# Editing a nanobody against a zinc ribbon protein

The target is a zinc ribbon domain-containing protein from an Acidobacteriota bacterium, possibly just one domain of it. The site lies mainly on its helices, where hydrophobic side chains sit alongside charged ones.

Target sequence: MRSAGVENRCPVCQARFRGARICSRCGADLEPLMLLAVKAWQLRQAARQALEAGNVERALGFAIEAQGIQGTDGGEALRLLGAWLKTVCGSSSCCSSPR

Starting nanobody: QVQLQESGGGLVQAGGSLRLSCAASERTSSILLVGWFRQGPGKEREFAAAIMYKGGLTYYADSVKGRFTISRDNDKNTVYLQMNSLKPDDTAVYYCAALEPGENYEDVPLEGLQYWGQGTQVTVSS

Co-folded model of the target and the binder:
Amino acid sequence: MRSAGVENRCPVCQARFRGARICSRCGADLEPLMLLAVKAWQLRQAARQALEAGNVERALGFAIEAQGIQGTDGGEALRLLGAWLKTVCGSSSCCSSPR
Amino acid sequence: QVQLQESGGGLVQAGGSLRLSCAASERTSSILLVGWFRQGPGKEREFAAAIMYKGGLTYYADSVKGRFTISRDNDKNTVYLQMNSLKPDDTAVYYCAALEPGENYEDVPLEGLQYWGQGTQVTVSS
């Protein structure tokens, strides 16, 4: 149901909605949840960038924080990869700079 | 228990291409990640690329991004690393590794959940 199926429902009352800040059914202010989702997305982007640059410690930290806000398959993959790289190569030696 | 077999290494001229293969010995529905690592002469082992088995998400070290492509053949339990625009600095032993944490990986240290191939040599000459 991720990209093809759409189930945009208010997390408070379960009514359908189109992503408005205020649920038209129950009146809930959804902006705090939207802001958390953006923050989690930003953390996943930072985790990916840190990991690909070889900063395993930062990547793992960002991925853990993102999963605490909003668990996703992509965030879990980043967390597991970061943890794995930390055990395999140490925090700085697995992803050397280009030379 | 999973065994990994790398193949496809060899000697190639700078600018050339090679494709490495990593075949798993059996069906591996519990594998979460497969990665390619490399160790050049006198260097520590480094991450090159990884693929998530479910969903196919891919990750690349900056040093290989845009030149290497990791992919998976769903029918053959095989992961590939296509290496293009090879440079002498890419000379290394390339290792395939898999993370197979099983059903209860939260309770098991990651060191016990990984499997490694024997490595295949890639040499890029000027």

Every structure here is predicted, and each verdict on binding is computed from the modelled interface rather than measured. Numbering runs sequentially along each chain, without an antibody scheme. Edits are always in the nanobody, and each mutant is made from the running best and compared with it.

## Leu99His, Glu111Leu, Gln114Asp

With Leu99His, Glu111Leu and Gln114Asp, the mutant scores far below the starting design and cannot be placed reliably. In the starting CDR3, Leu99 and Gln114 both lie against target Trp84, and Gln114 hydrogen-bonds to it, while Glu111 has no steady partner. Putting histidine and a short carboxylate beside that indole plausibly disturbs its pocket.

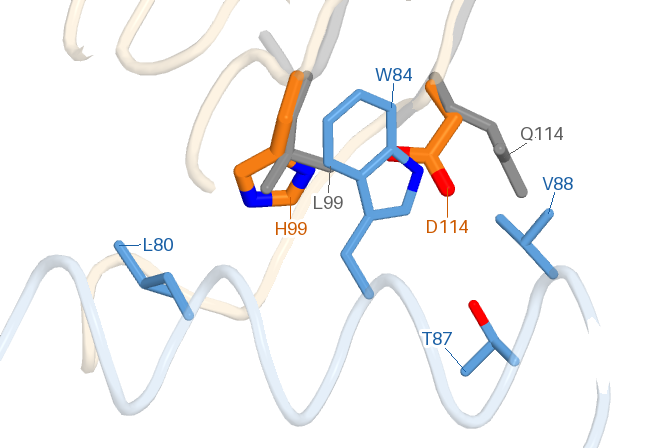
Gln114Asp and Leu99His near target Trp84, overlaid on the earlier pose, with old side chains gray, new ones orange and target residues blue. In every panel, a dashed line is a polar contact in that particular model; a bond that most other predictions lack is treated as absent in the text.

## Ala50Gln, Thr58Val, Ala98Val, Tyr105Asp

Ala50Gln, Thr58Val, Ala98Val and Tyr105Asp are predicted to bind far worse, with no dependable pose. Ala50 and Tyr105 normally touch target Leu81 and Leu80, so polar replacements seem ill suited. Thr58 bonds to target Arg48 through its backbone, which valine could also do, and Ala98 only grazes the target.

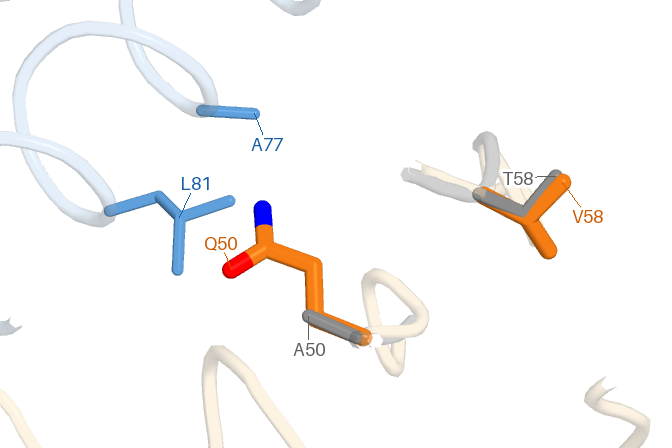
Ala50Gln and Thr58Val overlaid on the earlier pose, with target Ala77 and Leu81.

## Asp107Tyr, Leu110Tyr, Gln114Glu

Together, Asp107Tyr, Leu110Tyr and Gln114Glu are expected to hurt badly, and the pose is uncertain. Asp107 and Leu110 contribute little contact to begin with. Suspicion therefore falls on Gln114Glu, which keeps the side chain's shape but puts a negative charge beside target Trp84.

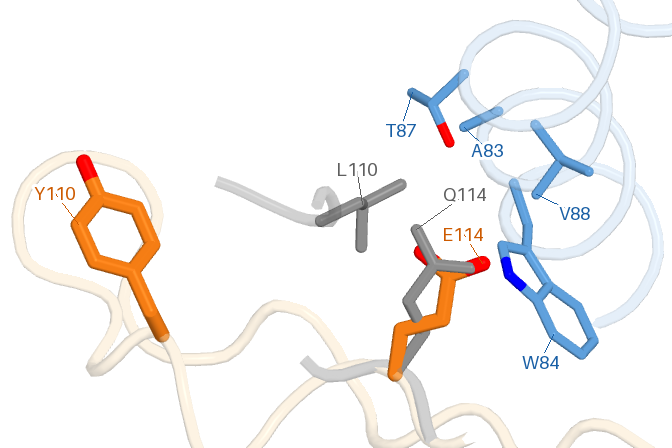
Leu110Tyr and Gln114Glu overlaid on the earlier pose, near target Ala83, Trp84 and Thr87.

## Leu32Phe, Gly35Asn, Tyr59Asp, Ala97Gln

The mutant carrying Leu32Phe, Gly35Asn, Tyr59Asp and Ala97Gln scores far below the running best and finds no convincing placement. Tyr59 in CDR2 spans target Arg48, Leu51, Leu78 and Leu81, a greasy patch that aspartate could hardly cover. Enlarging Gly35 and Ala97 may also crowd target Trp84, while Leu32 is peripheral.

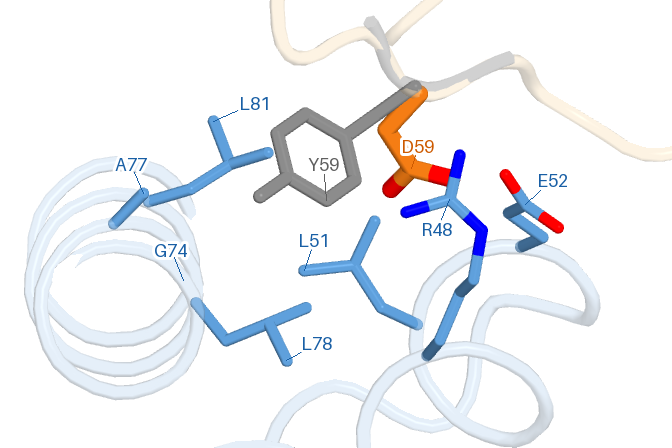
Tyr59Asp overlaid on the earlier pose, among target Arg48, Leu51, Leu78 and Leu81.

## Tyr59Trp, Leu99Pro, Tyr105Arg, Glu111Asp

Predicted binding is worse with Tyr59Trp, Leu99Pro, Tyr105Arg and Glu111Asp, and the pose shifts. Trp59 keeps target Leu51 and Leu81 but trades Arg48 and Leu78 for Glu52 and the C-terminal tail. Pro99 touches target Leu80 and Trp84, Arg105 makes a backbone bond to target Arg79, and Asp111 stays free. These gains apparently do not repay the losses, which include nanobody Phe37 against target Leu85 and Asp62's backbone bond to target Glu52.

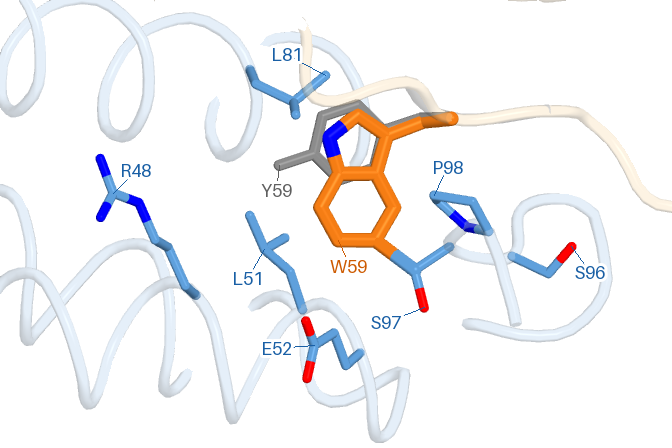
Tyr59Trp with target Leu51, Glu52, Leu81 and Ser96 to Pro98, the old binder overlaid on the new pose.

## Leu32Lys, Ala50Leu, Leu57Gly

Leu32Lys, Ala50Leu and Leu57Gly give a far lower score and no trustworthy pose. Leu32 and Leu57 only brush the target, whereas Ala50 sits directly against target Leu81. Since glutamine also appeared here in a poor mutant, the limit may be space, even for a hydrophobic side chain.

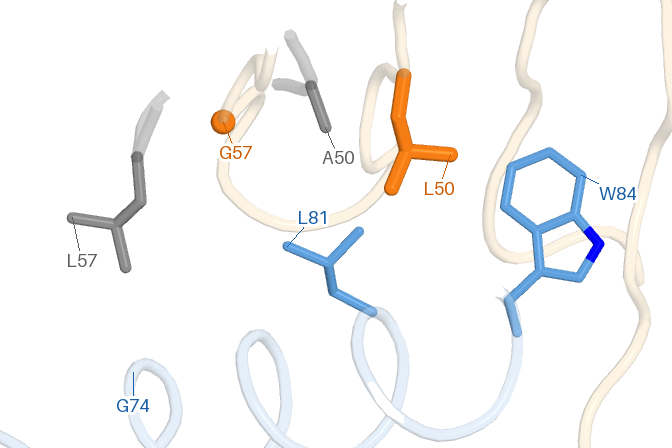
Ala50Leu and Leu57Gly with target Gly74, Leu81 and Trp84.

## Leu33Pro, Tyr59Asn, Leu110Phe

The combination of Leu33Pro, Tyr59Asn and Leu110Phe is predicted to bind far worse, its placement unresolved. Leu33 in CDR1 nestles among target Leu80, Leu81 and Trp84. Proline would shorten that reach and could distort the backbone, while asparagine at 59 gives up the ring covering the neighbouring patch.

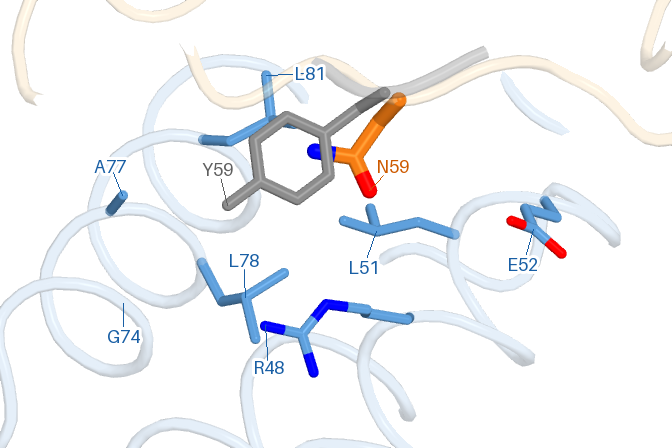
Tyr59Asn with target Arg48, Leu51, Leu78 and Leu81.

## Val34Ser, Tyr59Leu, Leu110Arg

Val34Ser, Tyr59Leu and Leu110Arg score below the running best. Leu59 retains target Arg48, Leu51 and Leu81 and adds Glu52, but loses Leu78, which nanobody Leu57 now touches. Ser34 remains marginal, and Arg110 loses a faint contact with target Thr87. Hydrophobicity alone may not replace tyrosine's shape, though these modest changes do not settle the cause.

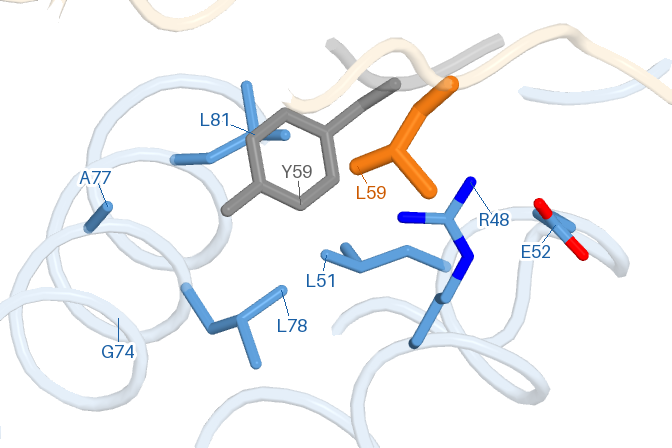
Tyr59Leu with target Arg48, Leu51, Glu52, Leu78 and Leu81.

## Leu99His, Leu110Glu, Glu111Ile, Gln114Asp

Leu99His, Leu110Glu, Glu111Ile and Gln114Asp are expected to hurt severely, leaving the pose undetermined. His99 and Asp114 recur from the first mutant with different companions and the same result. That points toward the pair flanking target Trp84, without separating their effects.

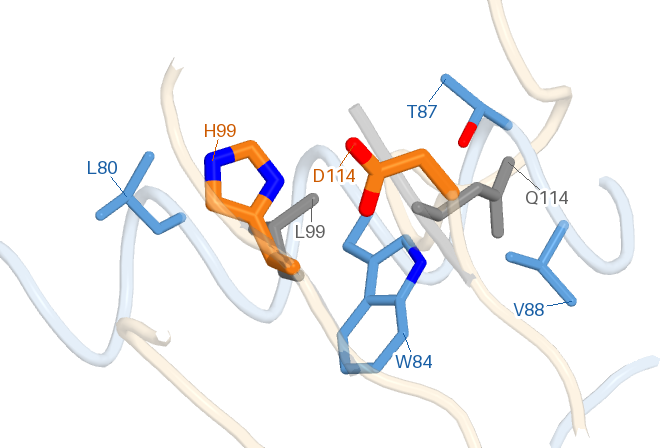
Gln114Asp and Leu99His overlaid on the earlier pose, near target Leu80, Trp84 and Val88.

## Ala50Ile, Leu57Gly, Tyr59Gln, Leu110Ile

With Ala50Ile, Leu57Gly, Tyr59Gln and Leu110Ile, the score falls far below the running best and no reliable complex emerges. Ala50 and Tyr59 share target Leu81. Adding branched bulk at one and removing the ring at the other probably spoils the fit around it.

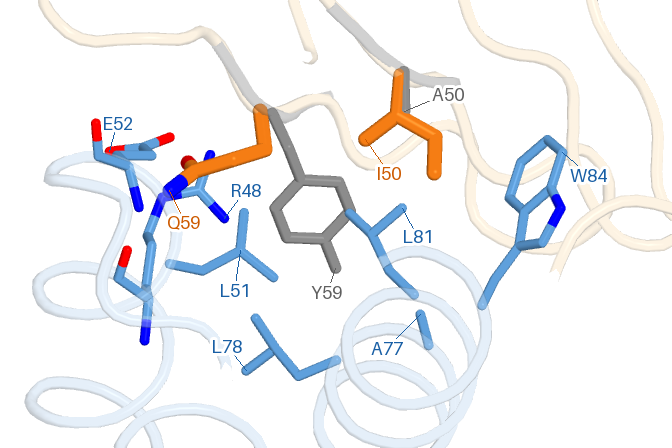
Tyr59Gln and Ala50Ile overlaid on the earlier pose, around target Leu51, Leu78 and Leu81.

## Leu33Ile, Leu99Gln, Gln114Asp

Far worse binding is predicted for Leu33Ile, Leu99Gln and Gln114Asp, and the docking is uncertain. All the original side chains touch target Trp84. Even isoleucine's branching could alter the fit, but the more polar replacements at 99 and 114 are equally plausible causes.

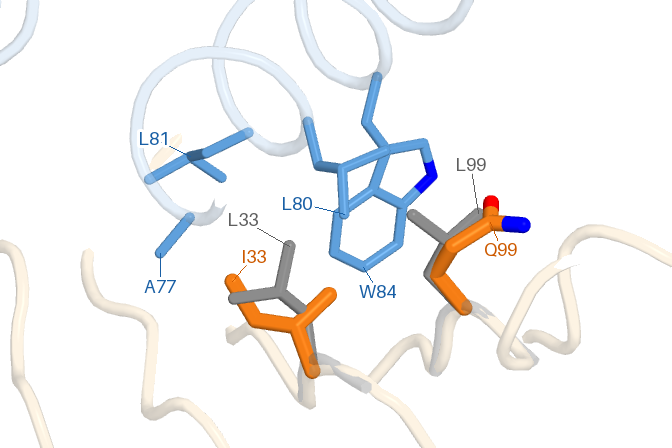
Leu33Ile and Leu99Gln overlaid on the earlier pose, with target Leu80, Leu81 and Trp84.

## Ala97Ser, Leu99Phe, Leu110Pro

Ala97Ser, Leu99Phe and Leu110Pro also score far lower, without a settled pose. Ala97 and Leu99 both meet target Trp84, where a hydroxyl or a bulky ring may fit poorly. Proline at 110 could separately reshape CDR3.

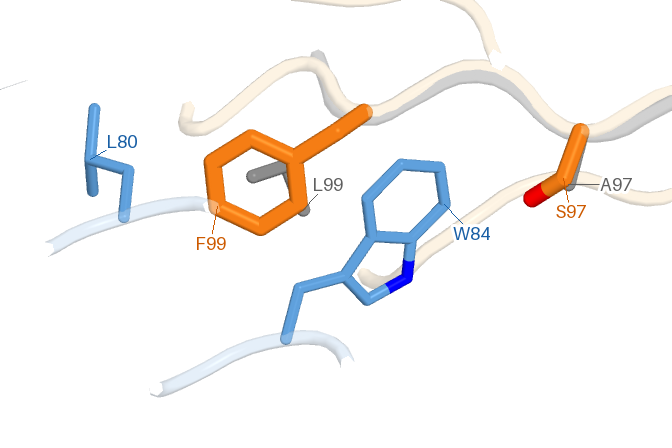
Leu99Phe and Ala97Ser overlaid on the earlier pose, beside target Leu80 and Trp84.

## Leu57Tyr, Val108Gly, Pro109Gly

Leu57Tyr, Val108Gly and Pro109Gly are predicted to bind better, and this mutant becomes the running best. Leu57 only skimmed target Gly74, whereas tyrosine lies across Asp73 and Gly74, where glycine's missing side chain leaves room for a ring. In CDR3, previously unengaged position 108 makes a backbone hydrogen bond to target Arg79, and Gly109 brushes it. Nanobody Leu110 also reaches target Arg79, while Leu32 and Met52 gain target Leu80. The glycines may let the loop settle closer, but the credit is shared.

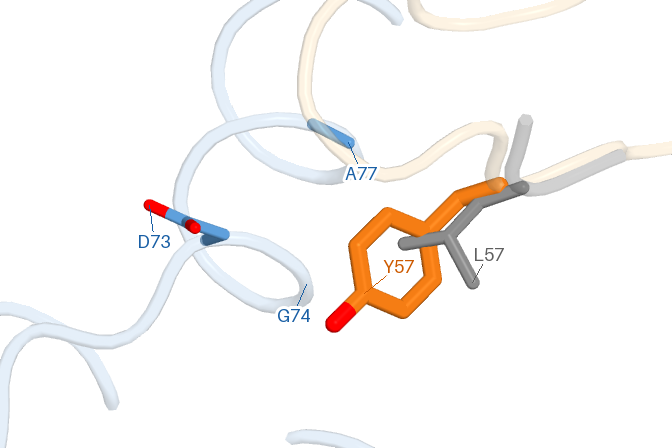
Leu57Tyr with target Asp73, Gly74 and Ala77.

## Met52Ser, Lys54Ser, Leu110Tyr

Met52Ser, Lys54Ser and Leu110Tyr score about level with the running best, which stays in place. Ser52 largely gives up target Ala77 and Leu80, and Ser54 loses the salt bridge to target Asp73. Tyr110 only grazes target Arg79, where leucine lay against Arg79 and Ala83. The contacts do not explain the unchanged score, but these interactions seem dispensable in this background.

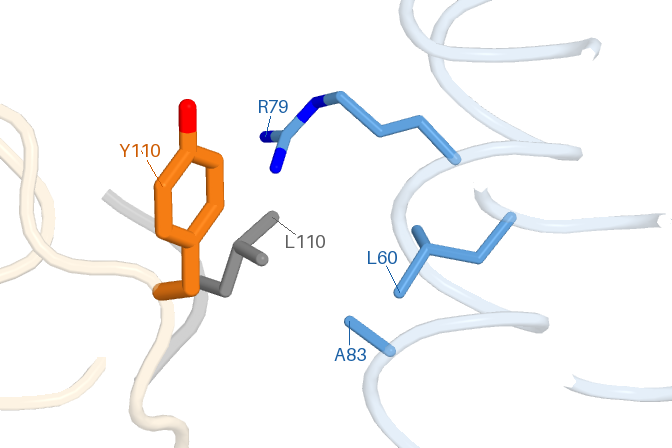
Leu110Tyr with target Leu60, Arg79 and Ala83.

## Leu33Thr, Tyr59Arg, Ala97Tyr, Gly109Pro

The set Leu33Thr, Tyr59Arg, Ala97Tyr and Gly109Pro is expected to hurt greatly and yields no credible pose. Threonine offers less surface to target Leu80, Leu81 and Trp84, and arginine brings positive charge near target Arg48. Tyr97 may crowd target Trp84, while the restored proline would stiffen CDR3.

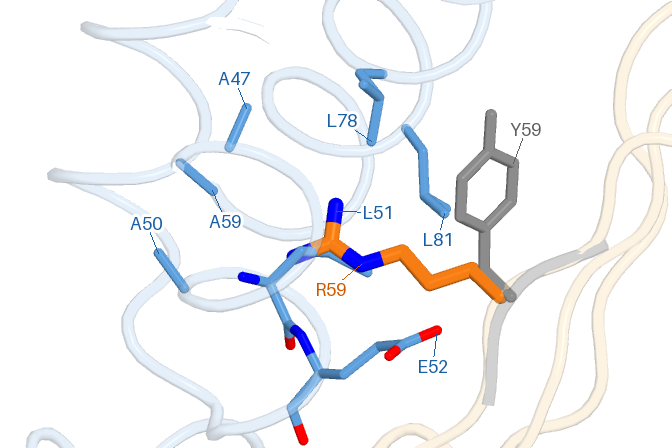
Tyr59Arg overlaid on the earlier pose, with target Leu51, Glu52, Leu78 and Leu81.

## Leu32Ala, Leu33Phe, Leu110Lys, Glu111Val

Leu32Ala, Leu33Phe, Leu110Lys and Glu111Val score above the running best and are all carried forward. Phe33 keeps target Leu80, Leu81 and Trp84 and extends to Ala77. Val111 sits against target Ala83, Trp84 and Thr87, where glutamate had no steady contact. Ala32 and Lys110 both withdraw, so the added hydrophobic coverage at 33 and 111 is the likelier benefit.

Elsewhere, nanobody Tyr57 gains a hydrogen bond to the backbone of target Gly74, and Leu99 and Pro101 reach target Leu80. Nanobody Met52, Lys54 and Tyr59 each lose some packing.

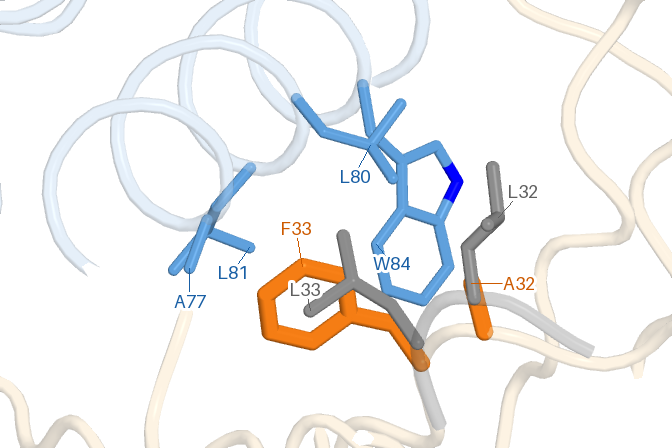
Leu33Phe and Leu32Ala with target Ala77, Leu80, Leu81 and Trp84.

## Tyr57Asn, Thr58Trp, Leu99Ile

Predicted binding is far worse with Tyr57Asn, Thr58Trp and Leu99Ile. Asn57 only skims target Gly74, losing tyrosine's hydrogen bond and its cover of Asp73 and Ala77. Trp58 preserves the backbone bond to target Arg48. Ile99 keeps target Trp84 but loses Leu80, as does nanobody Pro101, and Tyr105 loses its bond to target Glu76. Both CDR2 and CDR3 appear to loosen.

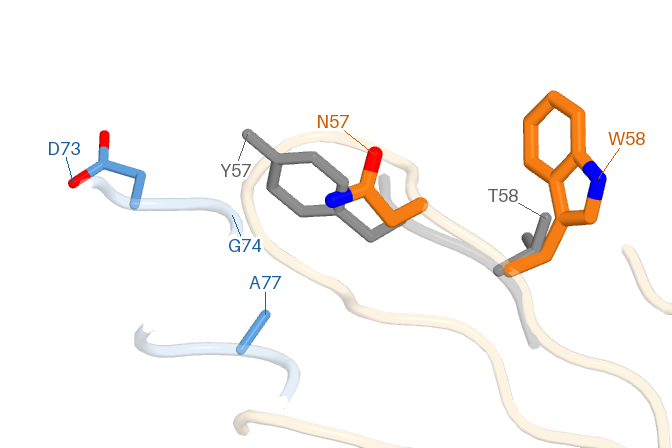
Tyr57Asn and Thr58Trp with target Asp73, Gly74 and Ala77.

## Phe33Trp, Tyr59Ser, Ala98Met, Val111Ser

The mutant with Phe33Trp, Tyr59Ser, Ala98Met and Val111Ser scores below the running best. Trp33 keeps phenylalanine's partners and adds a hydrogen bond to the backbone of target Ala77, while Met98 stays marginal. The serines look costlier: Ser59 abandons most of tyrosine's patch, and Ser111 leaves the target. Nanobody Phe47, Ala50 and Thr58 lose contacts too, so any benefit from tryptophan would be masked.

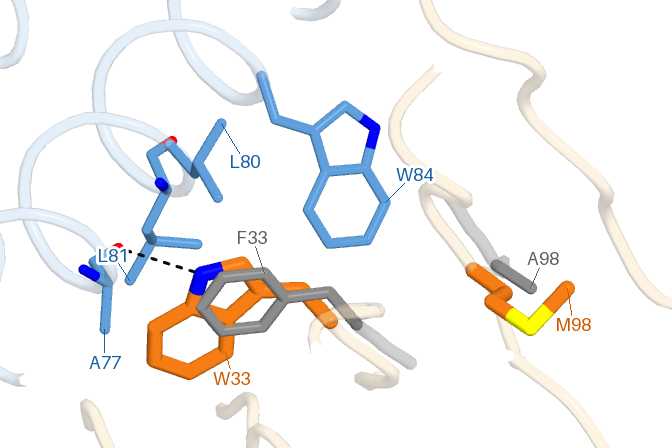
Phe33Trp and Ala98Met with target Ala77, Leu80, Leu81 and Trp84.

## Met52Ser, Lys54Ser, Leu99Gln, Pro101Tyr

Met52Ser, Lys54Ser, Leu99Gln and Pro101Tyr are predicted to bind far worse, in a shifted pose. The serines lose target Ala77 and Asp73, but were tolerated earlier, which points toward CDR3. Gln99 gains a hydrogen bond to target Trp84 yet loses Leu80. Tyr101 still touches Leu80, but nanobody Tyr105 leaves both it and target Glu76. The new bond apparently cannot replace that packing.

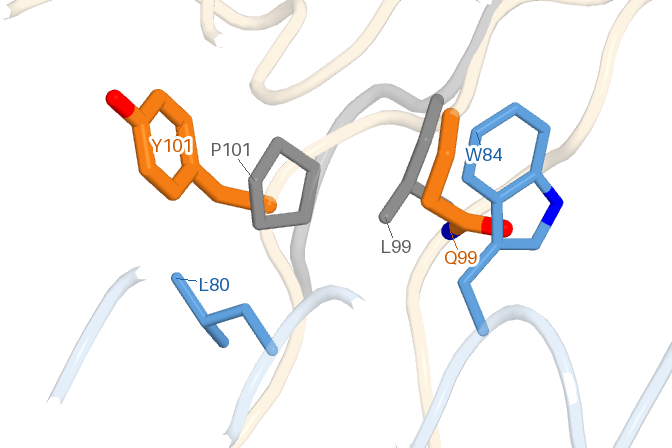
Leu99Gln and Pro101Tyr with target Leu80 and Trp84.

## The best design and what the target favors

The best design combines Leu32Ala, Leu33Phe, Leu57Tyr, Val108Gly, Pro109Gly, Leu110Lys and Glu111Val. It scores far above the start, and its predicted interface is moderately confident.

Final nanobody: QVQLQESGGGLVQAGGSLRLSCAASERTSSIAFVGWFRQGPGKEREFAAAIMYKGGYTYYADSVKGRFTISRDNDKNTVYLQMNSLKPDDTAVYYCAALEPGENYEDGGKVGLQYWGQGTQVTVSS

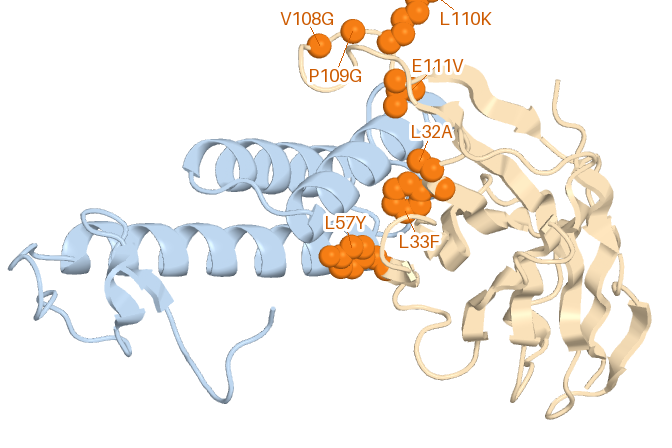
The final complex, with the target pale blue, the nanobody pale orange and side chains that differ from the start as orange spheres.

The predictions favor a close hydrophobic fit around target Leu80, Leu81 and Trp84. On the nanobody, that means an aromatic ring at 33, leucine at 99, valine at 111, small alanines at 50 and 97, and neutral glutamine at 114 to hydrogen-bond with target Trp84 and Thr87. Framework Phe37, Phe47 and Trp116, never edited, extend the cover over target Leu85 and Val88.

In CDR2, they favor tyrosine at 57 over target Gly74, and at 59 against target Arg48, Leu78 and Leu81. Glycines at 108 and 109 may help CDR3 settle, while positions 32, 52, 54 and 110 seem more forgiving.

The predictions argue against negative charge at 114, extra bulk at 50 or 97, and replacing Tyr59 or Leu99, even with other hydrophobic residues. Because edits always came in groups, each of these preferences remains an inference.